Student: How does an antibody cover a site where greasy methionines, leucines and isoleucines lie among charged and polar groups, all needing suitable partners? The target is a DUF1150 family protein from Gammaproteobacteria: MHTIEMALNMLRIGHLIECEIVPSDKKAGAYNVVTIAQQGQGGDRYLVTDDAGRVIECSTSYAKSVATRIGFQDAQIKTTS

The starting antibody Fv, numbered sequentially along each chain, is: VH: QVQLLESGAELARPGASVKLSCKASGYTSTSRFAQWVRQRPGQGLEWIGAINPYNDDTRYSQKFKGKATLTADTSSSTASMQLSSLASEDSAVYYCARHHRGYLYWGQGTSVTVSS VL: DIQMTQSPSSLSASLGGKVTITCKANQDISEMVAWYQHKPGKGPRLLIYYSSKLASGISSRFSGSGSGRDYSFSISNLEPEDAATYYCLQFWSDSFTFGGGTKLEIK

This is the structural model for those sequences.
């Protein structure tokens, strides 16, 4: 798991390839922000948290704003229903 | 396929400025992200800074604040670094890296020589 | 800036052997460490990111570990092509910092 600032640094150094907005397993109707790193074996995935280390559970529109704040371009953001 | 087209070697006098460029080309290149590193003769690598215009993220190593200025041209896929107030300590090979489709591509380096 | 103390500064080893290089940060950097290979006339090459994650296309002979302030990088089954200078890089802060480098020679 990574805070928004850790995810920003992971992107800034060139380690992240994509951001996915996926349905939460914990909260019906909410979404998680997941970053996907440069693939080694099977592609590493990281849940994005707030500054307190709490996993972000939110609307798709807020999740897209988080992905944009991290620095992903629109083409790098995928939303899964 | 992504290709990095780096500006050529620079010879400059102390106190001058130079502008290095790093152009990414390819059919689907949409990234304007770049980062810069240098190596002085006989020294290790030094991280200079990075720029991402999509989130207005431009960051510099403390050592290079005031020395380096990073820009990225959205229309030409060109990232640039201006080095100002050049001194002999700025003689180095400068590397750029560009991000494309999840992969980081490093240039072969651009030599800058500052001579009195 | 965060300081990264890399050891040793140079190293000589035999083909088929194993080497280990260390980096110590002057503060906790939460595994935000990468390891790079650099050869003259070429750009740096990412080997390991986020302390222990193998970069795409990199042999599993390369490995990394560590936490807090103390990080290690190893190359097993050394090959002639492993002769290079190796660097750790912290990316915890807004001002990234390389270690001093380790020049590896293969006998």
């Amino acid at each position: 798991m990574h805070t928004i600032e850790m995810a920003l640094n992971m992107l800034r150094i060139g380690h992240l390839i994509e951001c996915e907005i996926v349905p939460s397993d914990k909260k019906a109707g909410a979404y998680n922000v997941v970053t996907i790193a440069q693939q080694g074996q099977g592609g590493d995935r990281y849940l994005v948290t707030d500054d307190a280390g709490r996993v972000i559970e939110c609307s798709t529109s807020y999740a897209k704003s988080v992905a944009t704040r991290i620095g992903f371009q629109d083409a790098q953001i995928k939303t899964t229903s | 396929q992504v290709q990095l087209l780096e500006s050529g070697a620079e010879l400059a006098r102390p106190g001058a400025s130079v502008k290095l460029s790093c152009k990414a080309s390819g059919y689907t290149s949409t990234s304007r992200f770049a980062q810069w590193v240098r190596q002085r003769p006989g020294q290790g690598l030094e991280w200079i800074g990075a720029i991402n215009p999509y989130n207005d993220d431009t960051r510099y190593s403390q050592k290079f604040k005031g020395k380096a200025t990073l820009t990225a041209d959205t229309s030409s896929s060109t990232a640039s670094m201006q080095l100002s107030s050049l001194a002999s300590e700025d003689s180095a090979v400068y590397y750029c890296a560009r991000h494309h489709r999840g992969y980081l591509y490093w240039g072969q380096g651009t030599s800058v020589t500052v001579s009195s | 800036d965060i300081q990264m103390t890399q050891s040793p500064s140079s190293l000589s080893a035999s083909l088929g052997g194993k080497v280990t290089i260390t980096c110590k940060a002057n503060q906790d950097i939460s595994e935000m460490v990468a390891w790079y290979q650099h050869k003259p006339g070429k750009g740096p090459r990412l080997l390991i990111y986020y302390s222990s994650k193998l970069a795409s296309g990199i042999s599993s002979r390369f490995s990394g570990s560590g936490s807090g302030r103390d990080y290690s990088f190893s190359i097993s089954n050394l090959e002639p092509e492993d002769a290079a200078t190796y660097y750790c890089l912290q990316f915890w802060s807004d001002s990234f910092t390389f270690g001093g480098g380790t020049k590896l020679e293969i006998k």

Tutor: It has to bury the greasy parts without stranding the polar ones. Nothing here is measured: every structure and outcome is a prediction. Each mutant is compared with the working design, the best so far.

Student: What does T to R at heavy position 30, in CDR-H1, do?

Tutor: It is predicted to be neutral. Threonine only grazes target Q73, while arginine hydrogen-bonds to it through the backbone, which needs no special side chain. Elsewhere, light D94 loses its salt bridge to target R12. The swap is not kept.

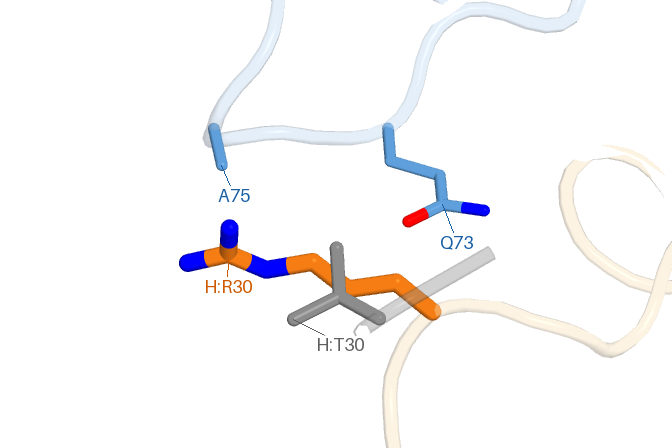
Heavy T to R at position 30 near target Q73 and A75, with the old side chain gray, the new one orange and target residues blue. Here and below, any dashes link polar atoms that lie close in one sampled model; only those that persist from model to model count as bonds in the text.

Student: And Y to G at heavy position 54, in CDR-H2, with H to A at heavy 99, in CDR-H3?

Tutor: The pair comes out neutral. The tyrosine's packing and hydrogen bond with target Q73 disappear, as does the histidine's contact with target G14. Neither side chain seems essential, and the working design stands.

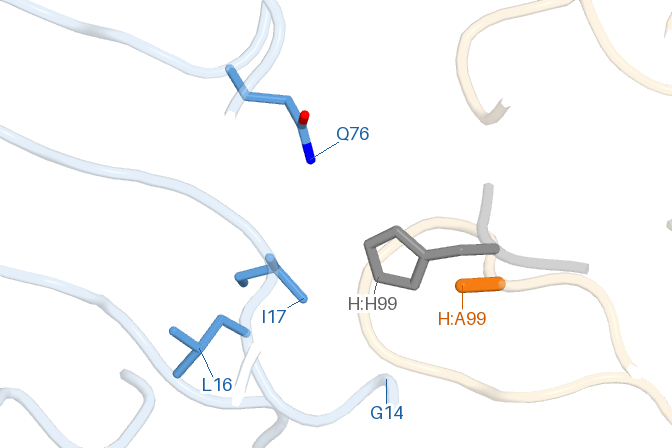
Heavy H to A at position 99, with target G14, L16, I17 and Q76.

Student: What about R to S at heavy position 59, in CDR-H2?

Tutor: That is a predicted gain. The arginine lies against target R12, positive beside positive. Serine hydrogen-bonds to R12 instead, and light D94 adds a backbone hydrogen bond to it, though light S56 leaves target Q38. Replacing repulsion with a small polar partner is the likely reason. This becomes the working design.

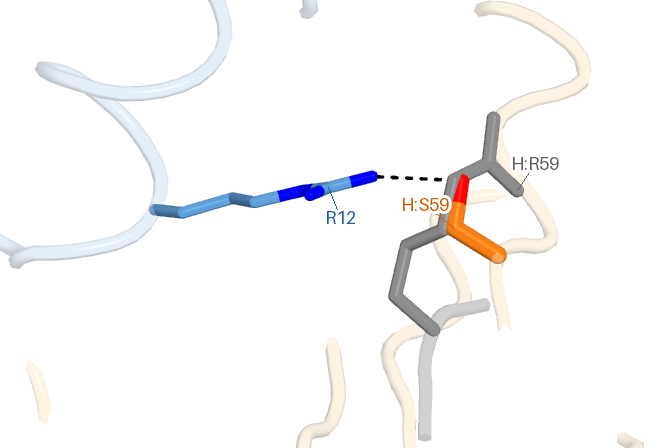
Heavy R to S at position 59, with target R12.

Student: Suppose we combine N to Q at heavy position 55, in CDR-H2, with L to V at light 89, in CDR-L3.

Tutor: Together they are predicted to be deleterious, so neither stays. Asparagine hydrogen-bonds to the backbone of target R69 and I70 and rests against G71; the longer glutamine holds none of this. Heavy D57 also loses its salt bridge to target R12. Leucine and valine both just brush target I13, so I suspect the heavy swap, though it is not isolated.

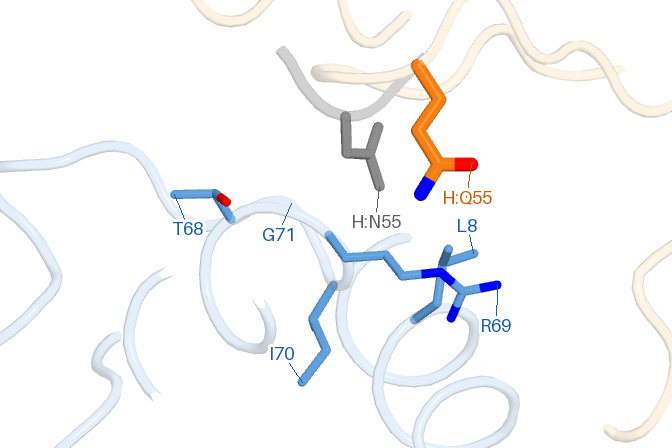
Heavy N to Q at position 55, with target R69, I70 and G71.

Student: How does Y to D at heavy position 54 fare?

Tutor: The prediction is neutral, and we leave it. In this working design, tyrosine lies against target T68, F72 and Q73 and hydrogen-bonds to D74, whereas aspartate only skims T68. As with glycine, losing the ring costs little, so these contacts look dispensable.

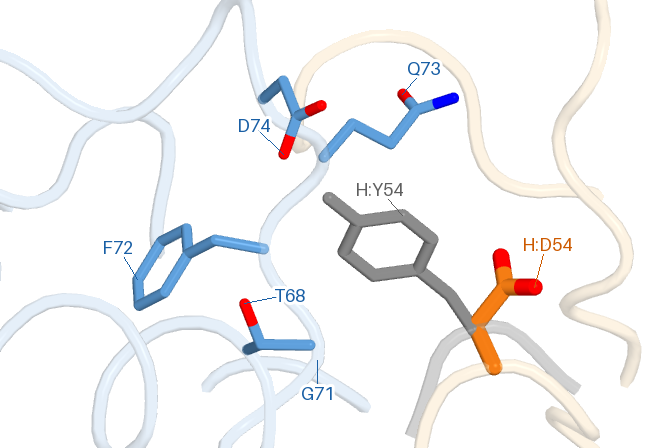
Heavy Y to D at position 54, with target T68, F72, Q73 and D74.

Student: And F to P at light position 96, in CDR-L3?

Tutor: Neutral as well. Phenylalanine covers target N9 and R12, while proline hardly reaches I13. Heavy W47 now meets R12 and heavy Q35 settles against I13, which may compensate. The phenylalanine stays.

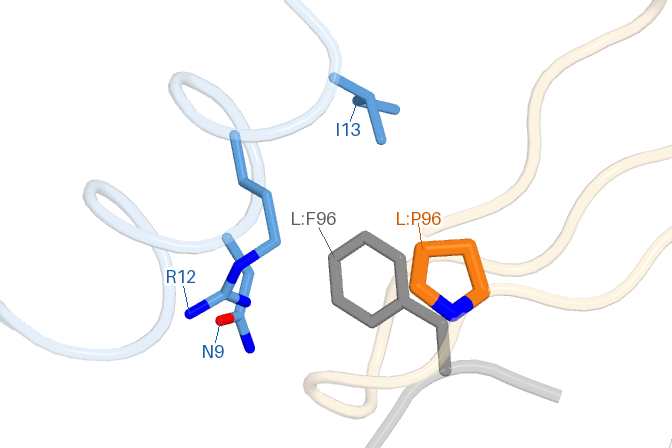
Light F to P at position 96, with target N9, R12 and I13.

Student: What comes of L to E at light position 54, in CDR-L2?

Tutor: Neither gain nor loss is predicted, so nothing changes. Leucine has only glancing contact with target Q39 and G40, and glutamate with Q39. A position this peripheral can probably leave a charge in water.

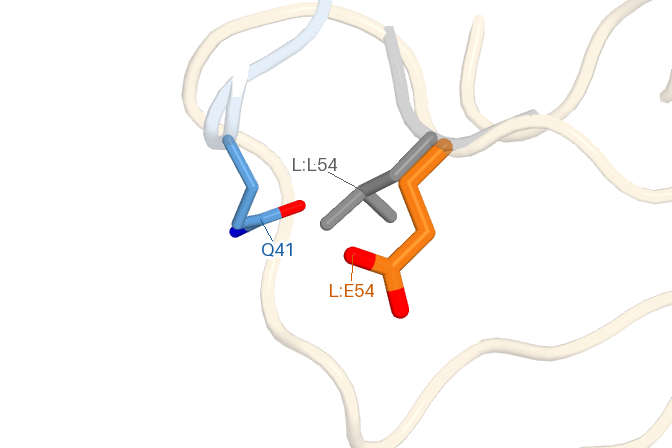
Light L to E at position 54, with target Q41.

Student: How about F to Q at heavy position 33, in CDR-H1?

Tutor: It is predicted to be neutral and is not adopted. The ring's packing against target L11 gives way to an amide hydrogen bond with the backbone of target G71. Heavy H99 takes over L11, while heavy N52 loses its bond to G71 and heavy D57 its salt bridge to R12. The exchanges seem to balance.

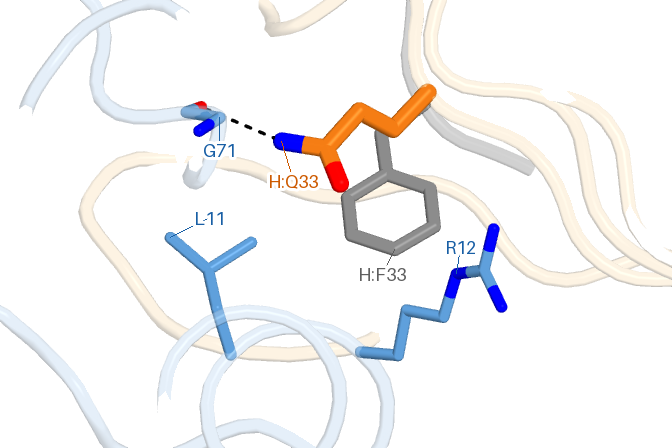
Heavy F to Q at position 33, with target L11, R12 and G71.

Student: Take Y to W at heavy position 103, in CDR-H3, with Y to S at light 50, in CDR-L2.

Tutor: That brings a predicted loss, and both are dropped. Heavy Y103 sits against target I17 and Q38, but the bulkier tryptophan scarcely meets Q38. Light Y50 hydrogen-bonds to target H2 and spans H2, M10 and Y46, a surface suited to a ring and too broad for serine. Heavy S59 also loses its bond to R12. Either swap could be responsible.

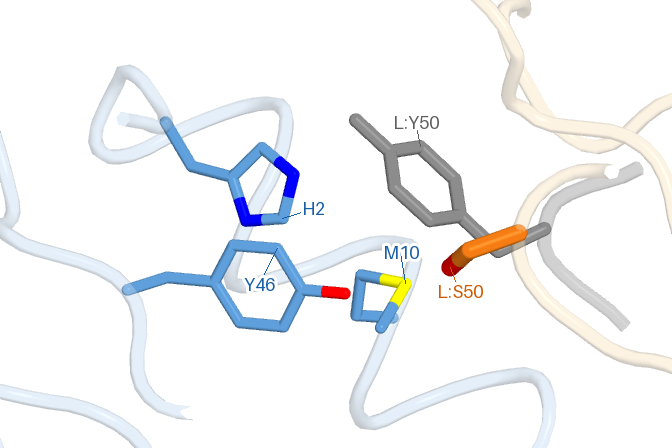
Light Y to S at position 50, with target H2, M10 and Y46.

Student: What about N to R at heavy position 55 with Y to H at heavy 103?

Tutor: The prediction is deleterious. Arginine keeps no stable contact where asparagine bonds to the backbone of target R69 and I70, and the smaller histidine ring gives up I17 and only grazes Q38. The salt bridge from heavy D57 to R12 goes too. We keep the working design.

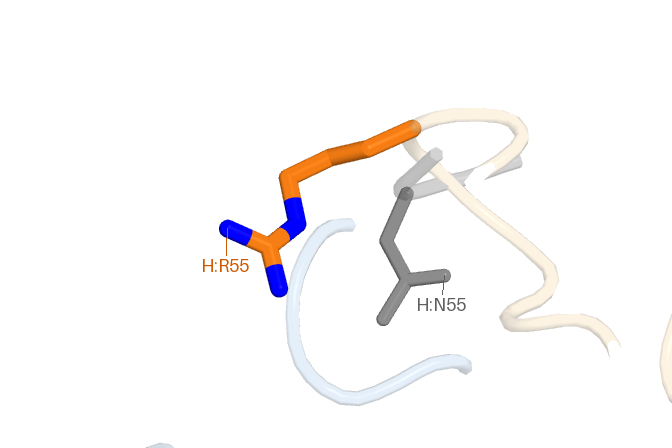
Heavy N to R at position 55, with the old binder laid onto the new pose and no target residue near enough to draw.

Student: And N to D at heavy position 55 with Y to I at heavy 103?

Tutor: Another predicted loss, also set aside. Aspartate matches asparagine in size but lacks the amide that can donate hydrogen bonds to backbone carbonyls, and it merely brushes target G71. Isoleucine loses both I17 and Q38. This pose may need a short donor at heavy 55 and tyrosine's shape at heavy 103, but neither is changed alone.

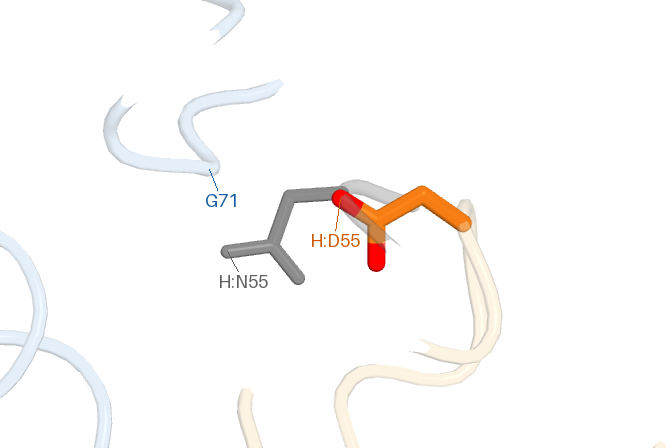
Heavy N to D at position 55, with target G71 and the old binder laid onto the new pose.

Student: What happens with H to Y at heavy position 99 and Y to Q at light framework position 49?

Tutor: They are predicted to be deleterious, so neither is retained. Heavy 99 goes from faint contact with target L11, G14 and L16 to lying against G14. Light 49 gains a hydrogen bond to target H15 but loses M10 and its bond to the Q38 backbone. Light D94 also loses its backbone bond to R12. The contacts do not single out a cause.

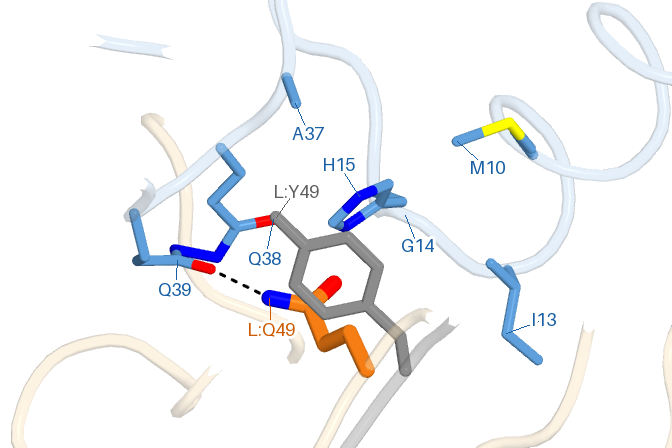
Light Y to Q at position 49, with target M10, H15 and Q38.

Student: And A to G at heavy position 50, in CDR-H2, with Y to S at light 49?

Tutor: This pair is predicted to be beneficial and joins the working design. Glycine gives up alanine's contact with target R12. Serine trades M10 and Q38 for a hydrogen bond to H15, which it still lies against. Heavy N52 and P53 now reach target L8, although heavy F33 leaves L11.

Student: Doesn't glutamine make that same bond to H15?

Tutor: It does, so the bond alone cannot explain the gain. Smaller side chains may let the antibody seat differently, but neither swap can take the credit by itself.

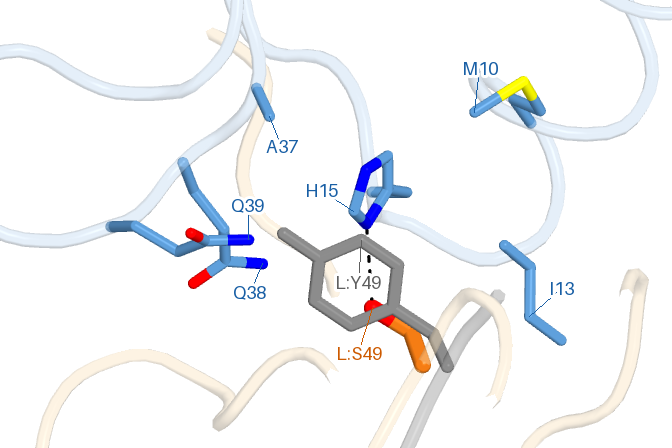
Light Y to S at position 49, with target M10, H15 and Q38.

Student: What of K to R at light position 53, in CDR-L2, with F to H at light 91, in CDR-L3?

Tutor: A loss is predicted, and we keep neither. Arginine preserves lysine's salt bridge to target D44 and contact with H15. Phenylalanine covers target N9, M10 and I13 and makes a backbone hydrogen bond to N9, whereas histidine retains only I13. A smaller, polar ring on this largely greasy patch is the likelier cause.

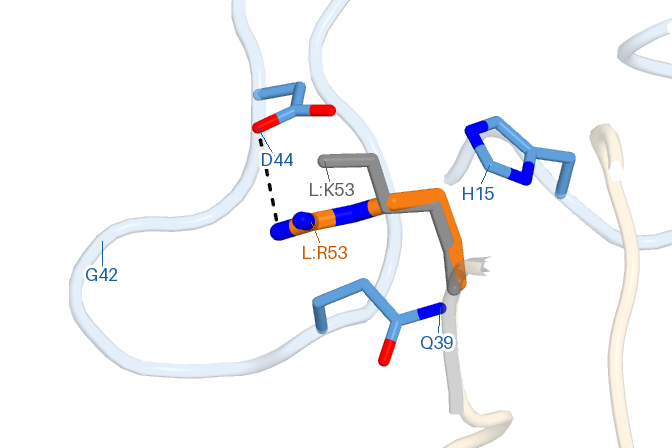
Light K to R at position 53, with target H15, Q39 and D44.

Student: And F to R at heavy position 33 with D to Y at light 94, in CDR-L3?

Tutor: The predicted loss is large, and both are rejected. Phenylalanine now rests on target R12, so arginine puts a like charge there. Tyrosine reaches target E5 and L8 but gives up aspartate's salt bridge to R12 and hydrogen bond to N9. Heavy N52 and P53 also leave L8. Adding repulsion while removing the countercharge probably hurts, though the shares are unknown.

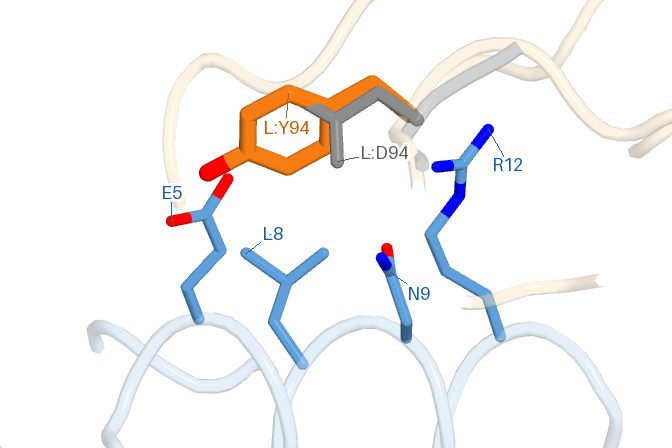
Light D to Y at position 94, with target E5, L8, N9 and R12.

Student: Which design comes out best overall?

Tutor: The one with R to S at heavy 59, A to G at heavy 50 and Y to S at light 49. It shows a large predicted gain over the start, with a confidently modelled interface: VH: QVQLLESGAELARPGASVKLSCKASGYTSTSRFAQWVRQRPGQGLEWIGGINPYNDDTSYSQKFKGKATLTADTSSSTASMQLSSLASEDSAVYYCARHHRGYLYWGQGTSVTVSS VL: DIQMTQSPSSLSASLGGKVTITCKANQDISEMVAWYQHKPGKGPRLLISYSSKLASGISSRFSGSGSGRDYSFSISNLEPEDAATYYCLQFWSDSFTFGGGTKLEIK

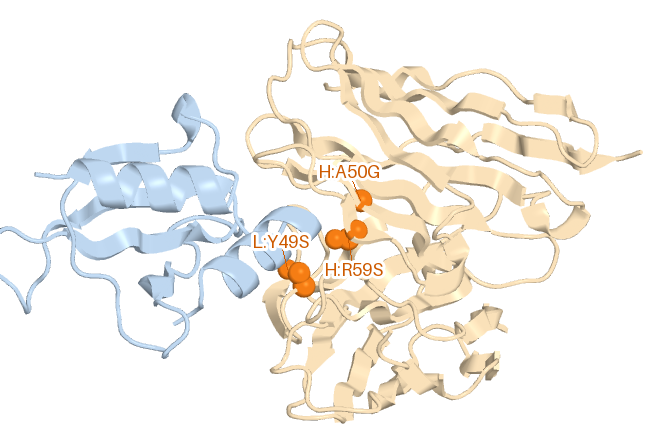
The final complex, with the target pale blue, the binder pale orange and side chains differing from the start as orange spheres.

Student: So what does this target want from a binder?

Tutor: Above all, the predictions favor keeping positive charge away from target R12, with serine at heavy 59, an uncharged residue at heavy 33 and aspartate at light 94. They favor aromatic rings over the helix and its neighbours: light F91 on N9, M10 and I13, light W92 on M6, and light Y50 on H2, M10 and Y46. Light 53 supplies a positive partner for target D44, and small residues at heavy 50 and light 49 do well together.

More tentatively, keep heavy Y103 against target I17 and Q38, and keep heavy N55, although its bonds are absent from the final model. Heavy 30, heavy 54 and light 54 look tolerant. Avoid arginine facing R12, and be wary of shrinking light 50 or 91.